# Point mutations in a minibinder against a Listeria minor capsid protein

The target is a minor capsid protein from Listeria, or possibly one domain of it. Its binding site combines a helical surface with a stretch of strand and the surrounding loops. The structures described here are computed, and the effects on binding are likewise predictions, not measurements.

Target sequence: MVLFDDSWMDDVRIETIQNYIMSKPELCGVGADIEMVFNIFMDYCKSGYDPNAIPEKLRPYAKIDDENAKLYVRNCSLMVLGKINNMKHIEAGIPGFAWSDSGDIKVCSECKSRNGQMYLYSDPETVWPGVKEGCRCVALPIFEQDLILNNIRDHNKTN

Starting binder sequence: QSMSATQIFEKFKEILDKNPGDFDKAEEEGEALKATLDVSRLAARQATDTFENLLEHRRELAASQ

This is the structural model for those sequences.
Amino acid sequence: MVLFDDSWMDDVRIETIQNYIMSKPELCGVGADIEMVFNIFMDYCKSGYDPNAIPEKLRPYAKIDDENAKLYVRNCSLMVLGKINNMKHIEAGIPGFAWSDSGDIKVCSECKSRNGQMYLYSDPETVWPGVKEGCRCVALPIFEQDLILNNIRDHNKTN
Amino acid sequence: QSMSATQIFEKFKEILDKNPGDFDKAEEEGEALKATLDVSRLAARQATDTFENLLEHRRELAASQ
Repeated sequence: MVLFDDSWMDDVRIETIQNYIMSKPELCGVGADIEMVFNIFMDYCKSGYDPNAIPEKLRPYAKIDDENAKLYVRNCSLMVLGKINNMKHIEAGIPGFAWSDSGDIKVCSECKSRNGQMYLYSDPETVWPGVKEGCRCVALPIFEQDLILNNIRDHNKTN
Repeated sequence: QSMSATQIFEKFKEILDKNPGDFDKAEEEGEALKATLDVSRLAARQATDTFENLLEHRRELAASQ
């Protein structure tokens, strides 16, 4: 029995995690067991492991200090969730979103000016909140296209 | 009378906003609201699914301090 196809979410996890690991010398450098590092990150992203357990799990497979181990797995997990959140909106036919700092904007300085603004998924220039490393912003779904268009017009008034 | 996805989602978001940091309480109240909805309606499915995604994302944000 095939209900809905969720395999695209695993594809997003795989690509995001692989790219993230390869971007961090402490995770992919000489002597690292990249396959085991990947499996640890994948399990965390799918199960919501306690990040405090990650340093011990990684220790046999990568030369990384405990605080960076926790930071990297959290950052990677947030990037995965941010991508999946936006893609789920698109799959559901939701026309766009409002940029929300979720009450925490410490690490995403470029996002401060975007808080509360609305964006269309159909616009190829739309940037997704929550997909850059360190971004803690969230796309809040906006179900009515006219509401988004009015917001864009009001914000972009220069004349 | 039937509510739009916007109206339903705003009720879910109110649950999050009144329970800041208490994600178990927000989840419990969200499930109670979901039980009142006709989930065969597209509007109810859209609002419920996007609330569940938002709740999961906010839990991870809180865990990442």

The 65-residue binder meets the target mainly through helix 3, which runs from target Ala92 and Phe143 toward Arg74 and Arg136. Helix 1 adds contacts with target Pro141 and Phe143. Each mutant is made from, and compared with, the baseline, meaning the best design up to that point.

## Asp49Val

Binder Asp49, in helix 3, has no stable contact with the target. Replacing it with valine is expected to enhance affinity, and the mutation joins the baseline. Val49 rests against target Phe4 and Lys88. A small hydrophobic group probably suits the aromatic ring and the lysine's hydrocarbon stem better than a carboxylate, which is costly to remove from water.

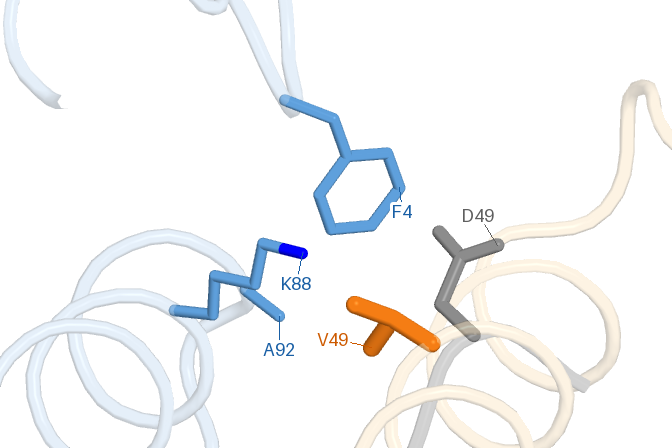
Asp49Val with target Phe4, Lys88 and Ala92; close-ups show the old side chain in gray, the new one in orange and target residues in blue. Only one of the repeated predictions is pictured each time, with dashes for its possible hydrogen bonds; some don't hold up in repeat predictions, and the text doesn't count them.

## Phe9Met

From helix 1, binder Phe9 lies against target Pro141 and Phe143. The methionine mutant scores below the baseline and is set aside. Met9 reaches only Phe143, and among other shifts, binder Leu54 loses target Val138 and Leu140. A flexible chain seems a poor substitute for a flat ring over the proline.

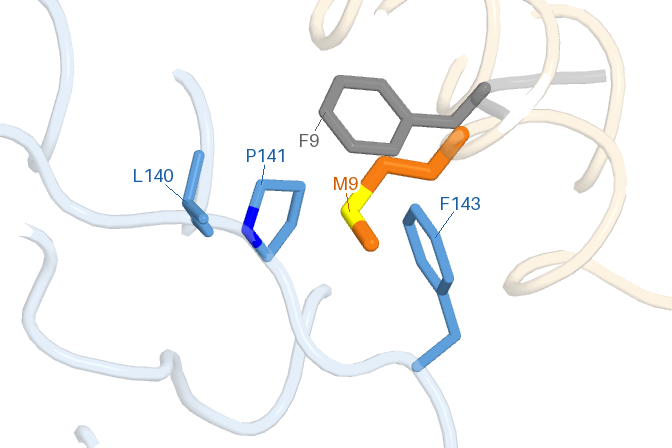
Phe9Met beside target Leu140, Pro141 and Phe143.

## Thr6Met

Binder Thr6, also in helix 1, only grazes target Phe143. With methionine here, the modelled interaction is essentially unchanged, so threonine stays. The longer side chain engages Phe143 no more closely, suggesting a position at the edge of the interface.

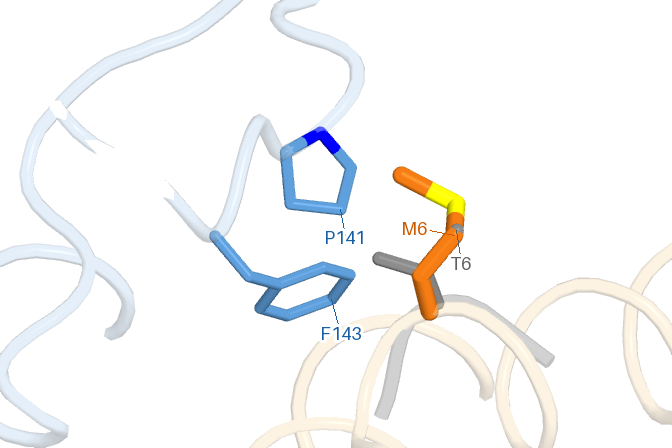
Thr6Met with target Pro141 and Phe143.

## Glu56Leu

Glu56 in binder helix 3 leans on target Leu81. The leucine mutant scores about level with the baseline and is not retained. Leu56 touches the same residue, while binder Asn53 gains a hydrogen bond to target Asn85. The methylene groups of glutamate may already supply what this contact needs.

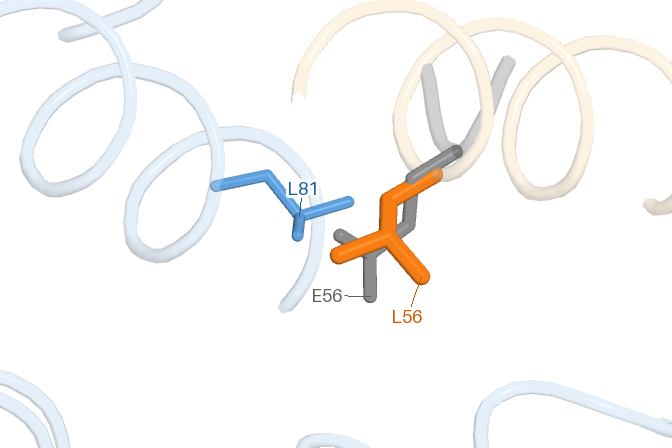
Glu56Leu next to target Leu81.

## Ala5Leu

Ala5 in binder helix 1 contacts target Phe143. Leucine makes little difference to predicted binding, and alanine remains. Leu5 still meets Phe143, but binder Gln46 no longer does. Meanwhile, binder Phe9 reaches target Leu140, and binder Arg45 forms a salt bridge with target Glu91. These gains may offset the loss.

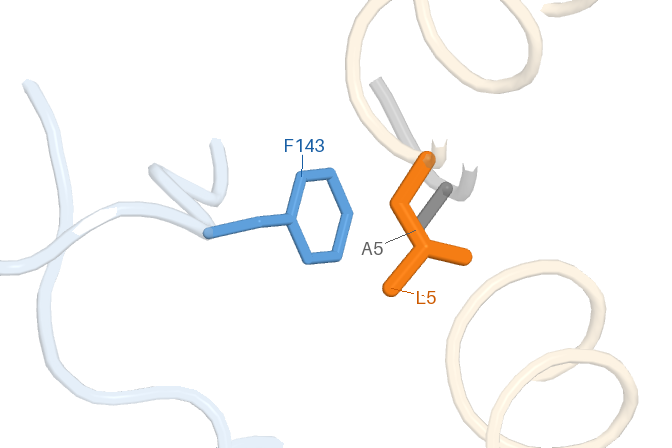
Ala5Leu with target Phe143.

## Glu60Met

Late in helix 3, binder Glu60 hydrogen-bonds to target Tyr44 and sits against both that residue and Leu78. The modelled interface improves with methionine, which is carried forward. Met60 gives up the hydrogen bond but settles among target Tyr44, Tyr49, Ser77 and Leu78. This largely aromatic and aliphatic patch appears to prefer a flexible, uncharged side chain.

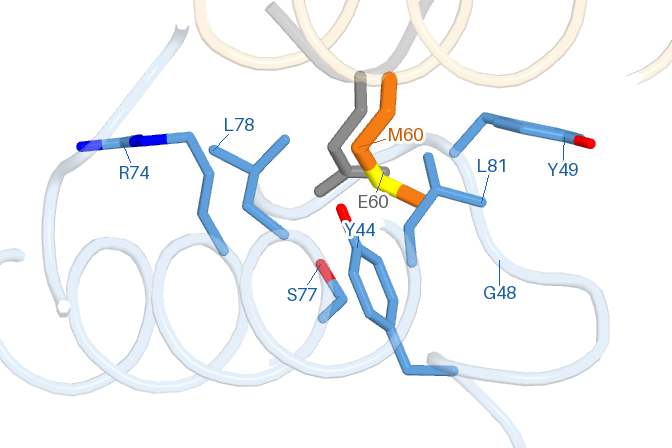
Glu60Met among target Tyr44, Tyr49, Ser77, Leu78 and their neighbors.

## Thr6Ser

Serine removes a methyl group from binder Thr6, which lies at the fringe of target Phe143. Expected affinity is about the same, and the baseline keeps threonine. Ser6 is equally marginal to the interface. Together with the methionine mutant, this suggests that side-chain size matters little here.

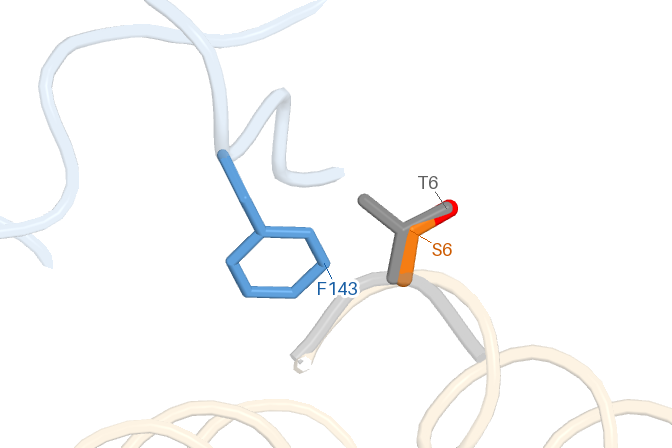
Thr6Ser near target Phe143.

## His57Tyr

Binder His57, in helix 3, touches target Leu81 and Val138 and hydrogen-bonds to the backbone of Arg136. Tyrosine is predicted to weaken binding greatly, so histidine is kept. Tyr57 preserves the nonpolar contacts, but its hydrogen bond goes to the backbone of target Cys137. The shorter histidine may place its polar group at a better distance from this loop.

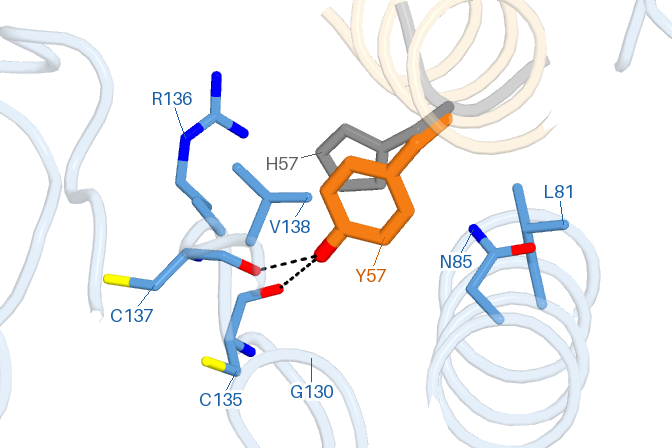
His57Tyr with nearby target residues, including Leu81, Arg136, Cys137 and Val138.

## Leu61Val

One turn further along, binder Leu61 contacts target Leu78 and Arg136. Shortening it to valine leaves predicted affinity much as it was, and leucine stays. Val61 retains only Arg136, while binder Arg59, Met60 and Ala63 all lose target Tyr49. These lost contacts apparently contribute little in this setting.

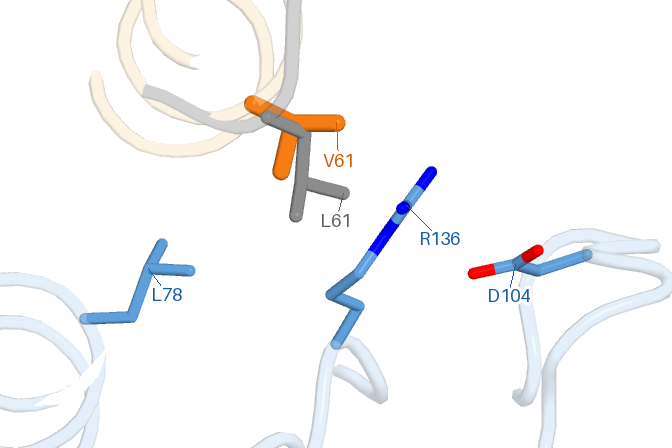
Leu61Val with target Leu78, Asp104 and Arg136.

## Met60Leu

Leucine replaces binder Met60, which lies among target Tyr44, Tyr49, Ser77 and Leu78. The modelled interaction gets weaker, and methionine is retained. Leu60 exchanges target Tyr49 for Leu81 and keeps the other partners. Because Leu61Val loses Tyr49 without penalty, that loss alone is an unlikely explanation. The unbranched methionine may simply conform better to the patch.

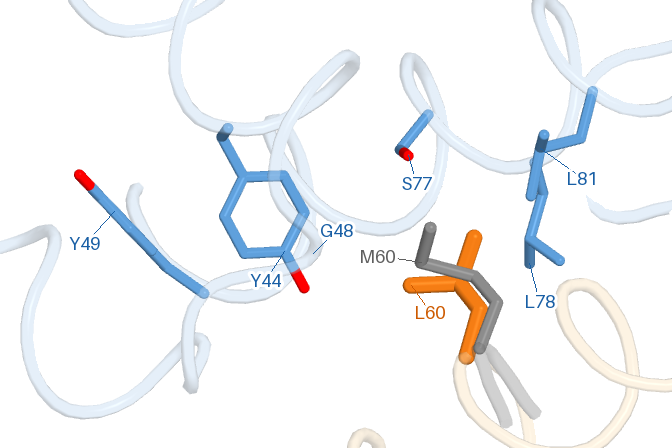
Met60Leu amid target Tyr44, Gly48, Tyr49, Ser77, Leu78 and Leu81.

## Phe9His

Histidine takes the place of binder Phe9, whose ring covers target Pro141 and Phe143. This mutant scores far below the baseline and is dropped. His9 touches the same residues, although binder Met60 loses target Tyr49. Since both a polar ring and a flexible nonpolar chain fall short, the position seems to need a ring that is also hydrophobic.

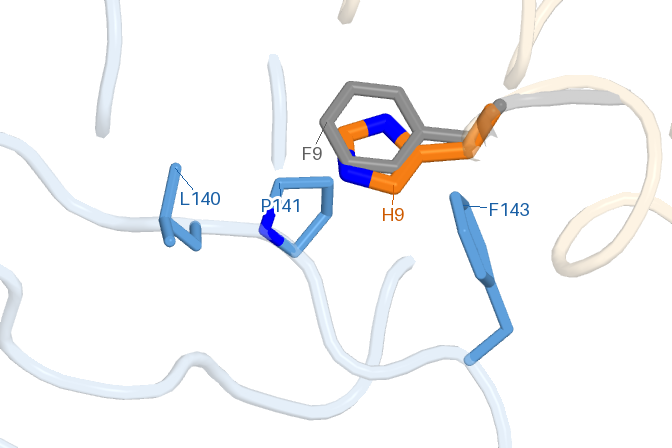
Phe9His beside target Leu140, Pro141 and Phe143.

## Gln46Trp

Gln46 in binder helix 3 hydrogen-bonds to the backbone of target Ala92 and nestles against Ala92, Ile94 and Phe143. Tryptophan is expected to reduce affinity sharply and is not adopted. Trp46 keeps all these contacts, so they do not explain the result. Its bulk may displace the helix, as binder Asn53 switches a hydrogen bond from the backbone of target Asn85 to Lys88.

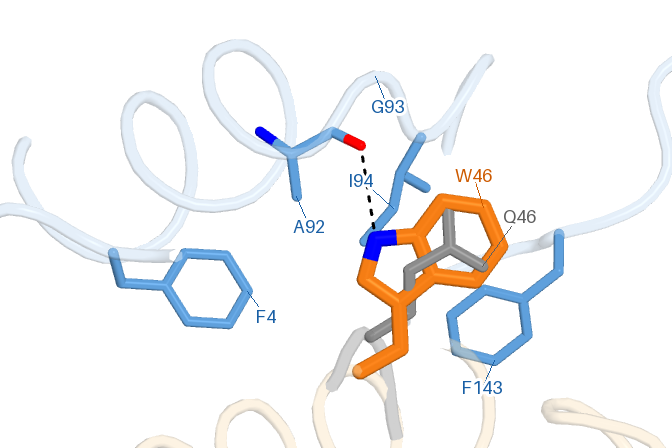
Gln46Trp with target Phe4, Ala92, Gly93, Ile94 and Phe143.

## Leu61Phe

This mutation puts an aromatic ring in place of binder Leu61, next to target Leu78 and Arg136. The modelled interface deteriorates, leaving the baseline as it is. Phe61 keeps Arg136 but meets target Asp104 instead of Leu78. Valine also gives up Leu78 and is tolerated, so the likelier problem is a bulky nonpolar ring beside a carboxylate.

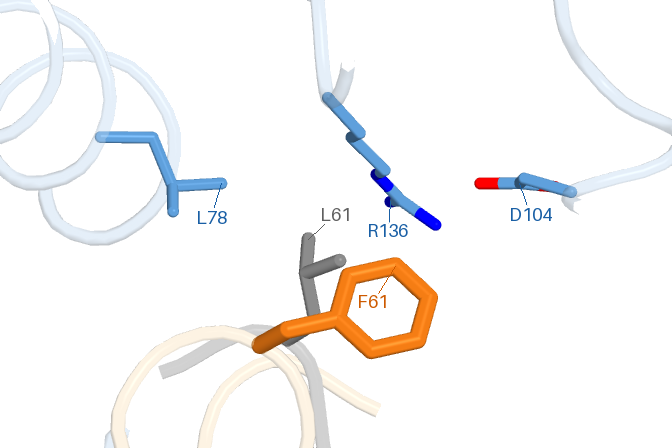
Leu61Phe with target Leu78, Asp104 and Arg136.

## Thr48Ile

Binder Thr48, in helix 3, makes no persistent target contact. Isoleucine is predicted to strengthen binding and enters the baseline. Ile48 reaches target Leu3, as does binder Arg45, and binder Leu42 picks up target Phe4. Better coverage of the target's hydrophobic N-terminus probably outweighs the contacts lost with target Ala92, Asn85 and Tyr49.

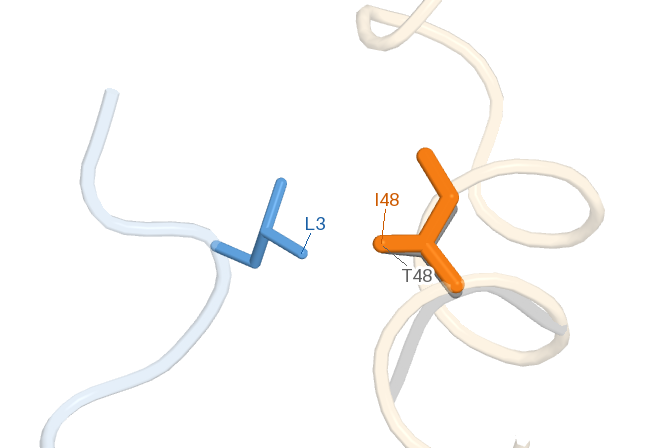
Thr48Ile next to target Leu3.

## Gln65Lys

The binder's C-terminal Gln65 only brushes target Lys106 and Arg136. The lysine mutant scores on a par with the baseline and is not taken forward. Lys65 finds no lasting partner, so its charge can presumably stay in solvent, clear of those basic residues.

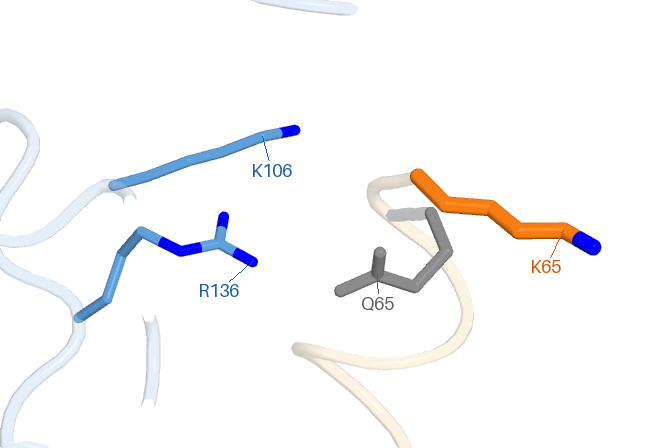
Gln65Lys near target Lys106 and Arg136.

## Leu42Lys

Early in helix 3, binder Leu42 rests on target Phe4. Lysine has no appreciable effect on modelled binding, and leucine remains. Lys42 leaves Phe4 and skims target Ala92. Binder Gln46 regains its packing against Ala92, and binder Asn53 its hydrogen bond to the target Asn85 backbone, which may compensate.

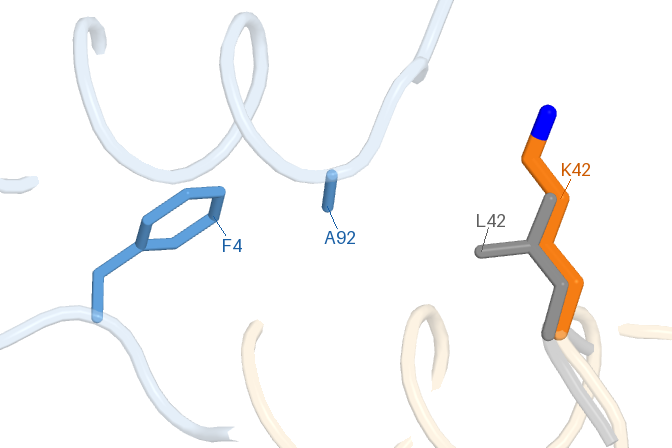
Leu42Lys with target Phe4 and Ala92.

## Ala5Leu with Ile48 and Met60 present

Binder Ala5, still against target Phe143, is again changed to leucine, now in a baseline that has acquired Glu60Met and Thr48Ile. The modelled interaction gets much weaker, so alanine is kept. As before, Leu5 contacts Phe143 while binder Gln46 loses it. This time binder Leu54 also loses target Val138, and the earlier gains give way to contacts with target Leu3 and Ala92. This background may have less room for bulk at position 5, though the contacts do not fully account for so large a difference.

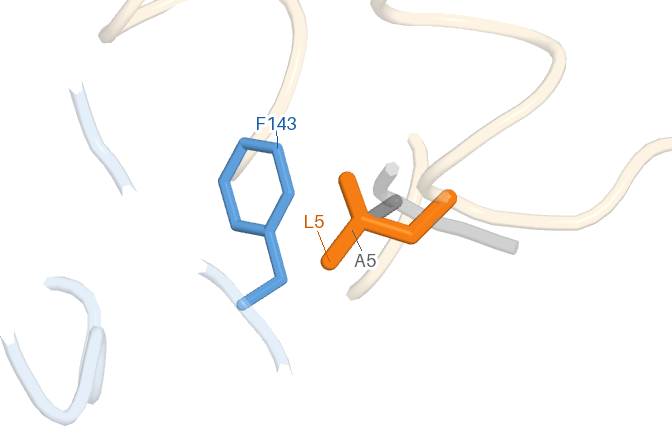
Ala5Leu beside target Phe143.

## Thr50Ala

In the middle of helix 3, binder Thr50 abuts target Pro141. The alanine mutant scores above the baseline and replaces it. Ala50 keeps the proline contact, binder Gln46 again packs against target Ala92, and binder Asn53 gains hydrogen bonds with target Asn85 involving the backbone of each. Binder His57 loses target Leu81. The smaller side chain plausibly lets the helix seat more closely without burying a hydroxyl group.

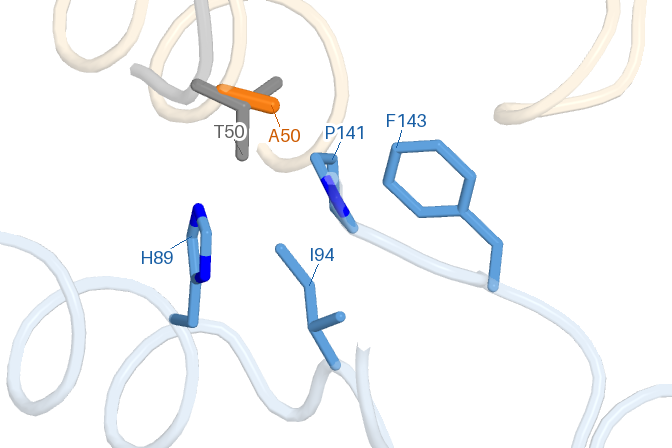
Thr50Ala with target His89, Ile94, Pro141 and Phe143.

## Asp49Val, Glu60Met, Thr48Ile and Thr50Ala combined

The best design carries these four mutations, all in helix 3. It scores far above the starting binder, and its interface is predicted with confidence.

Final binder sequence: QSMSATQIFEKFKEILDKNPGDFDKAEEEGEALKATLDVSRLAARQAIVAFENLLEHRRMLAASQ

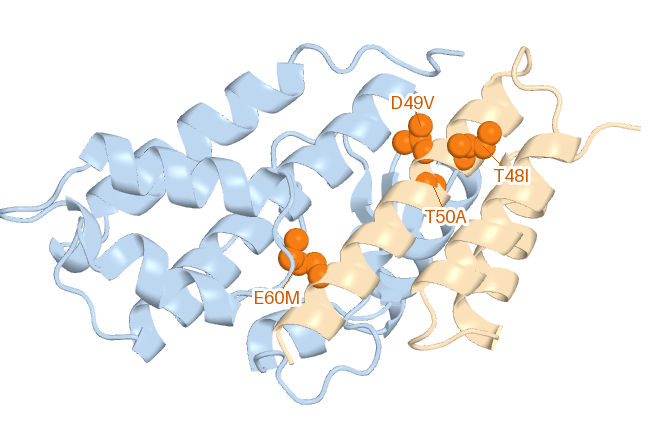
The final complex, with the target in pale blue, the binder in pale orange and side chains that differ from the start as orange spheres.

The predictions favor a long helix presenting nonpolar side chains sized to each part of the site. Binder Ile48 and Val49 cover target Leu3 and Phe4, a small Ala50 fits against target Pro141, and a flexible Met60 lies over target Ser77, Leu78 and Leu81. Binder Leu54, which is not varied, meets target Val138 and Leu140. From helix 1, the hydrophobic ring of Phe9 is preferred against target Pro141 and Phe143.

The favored design also keeps polar residues where the target offers its backbone: binder Gln46 for Ala92, binder His57 for Arg136 and the untested binder Asn53 for Asn85. Binder positions 6, 42, 56 and 65 tolerate the substitutions tried but gain nothing from them.

The predictions argue against larger aromatic residues at binder positions 46, 57 and 61, methionine or histidine at position 9, leucine in place of Met60 and, depending on background, leucine at position 5. They favor added hydrophobicity only where its size and shape match the target surface.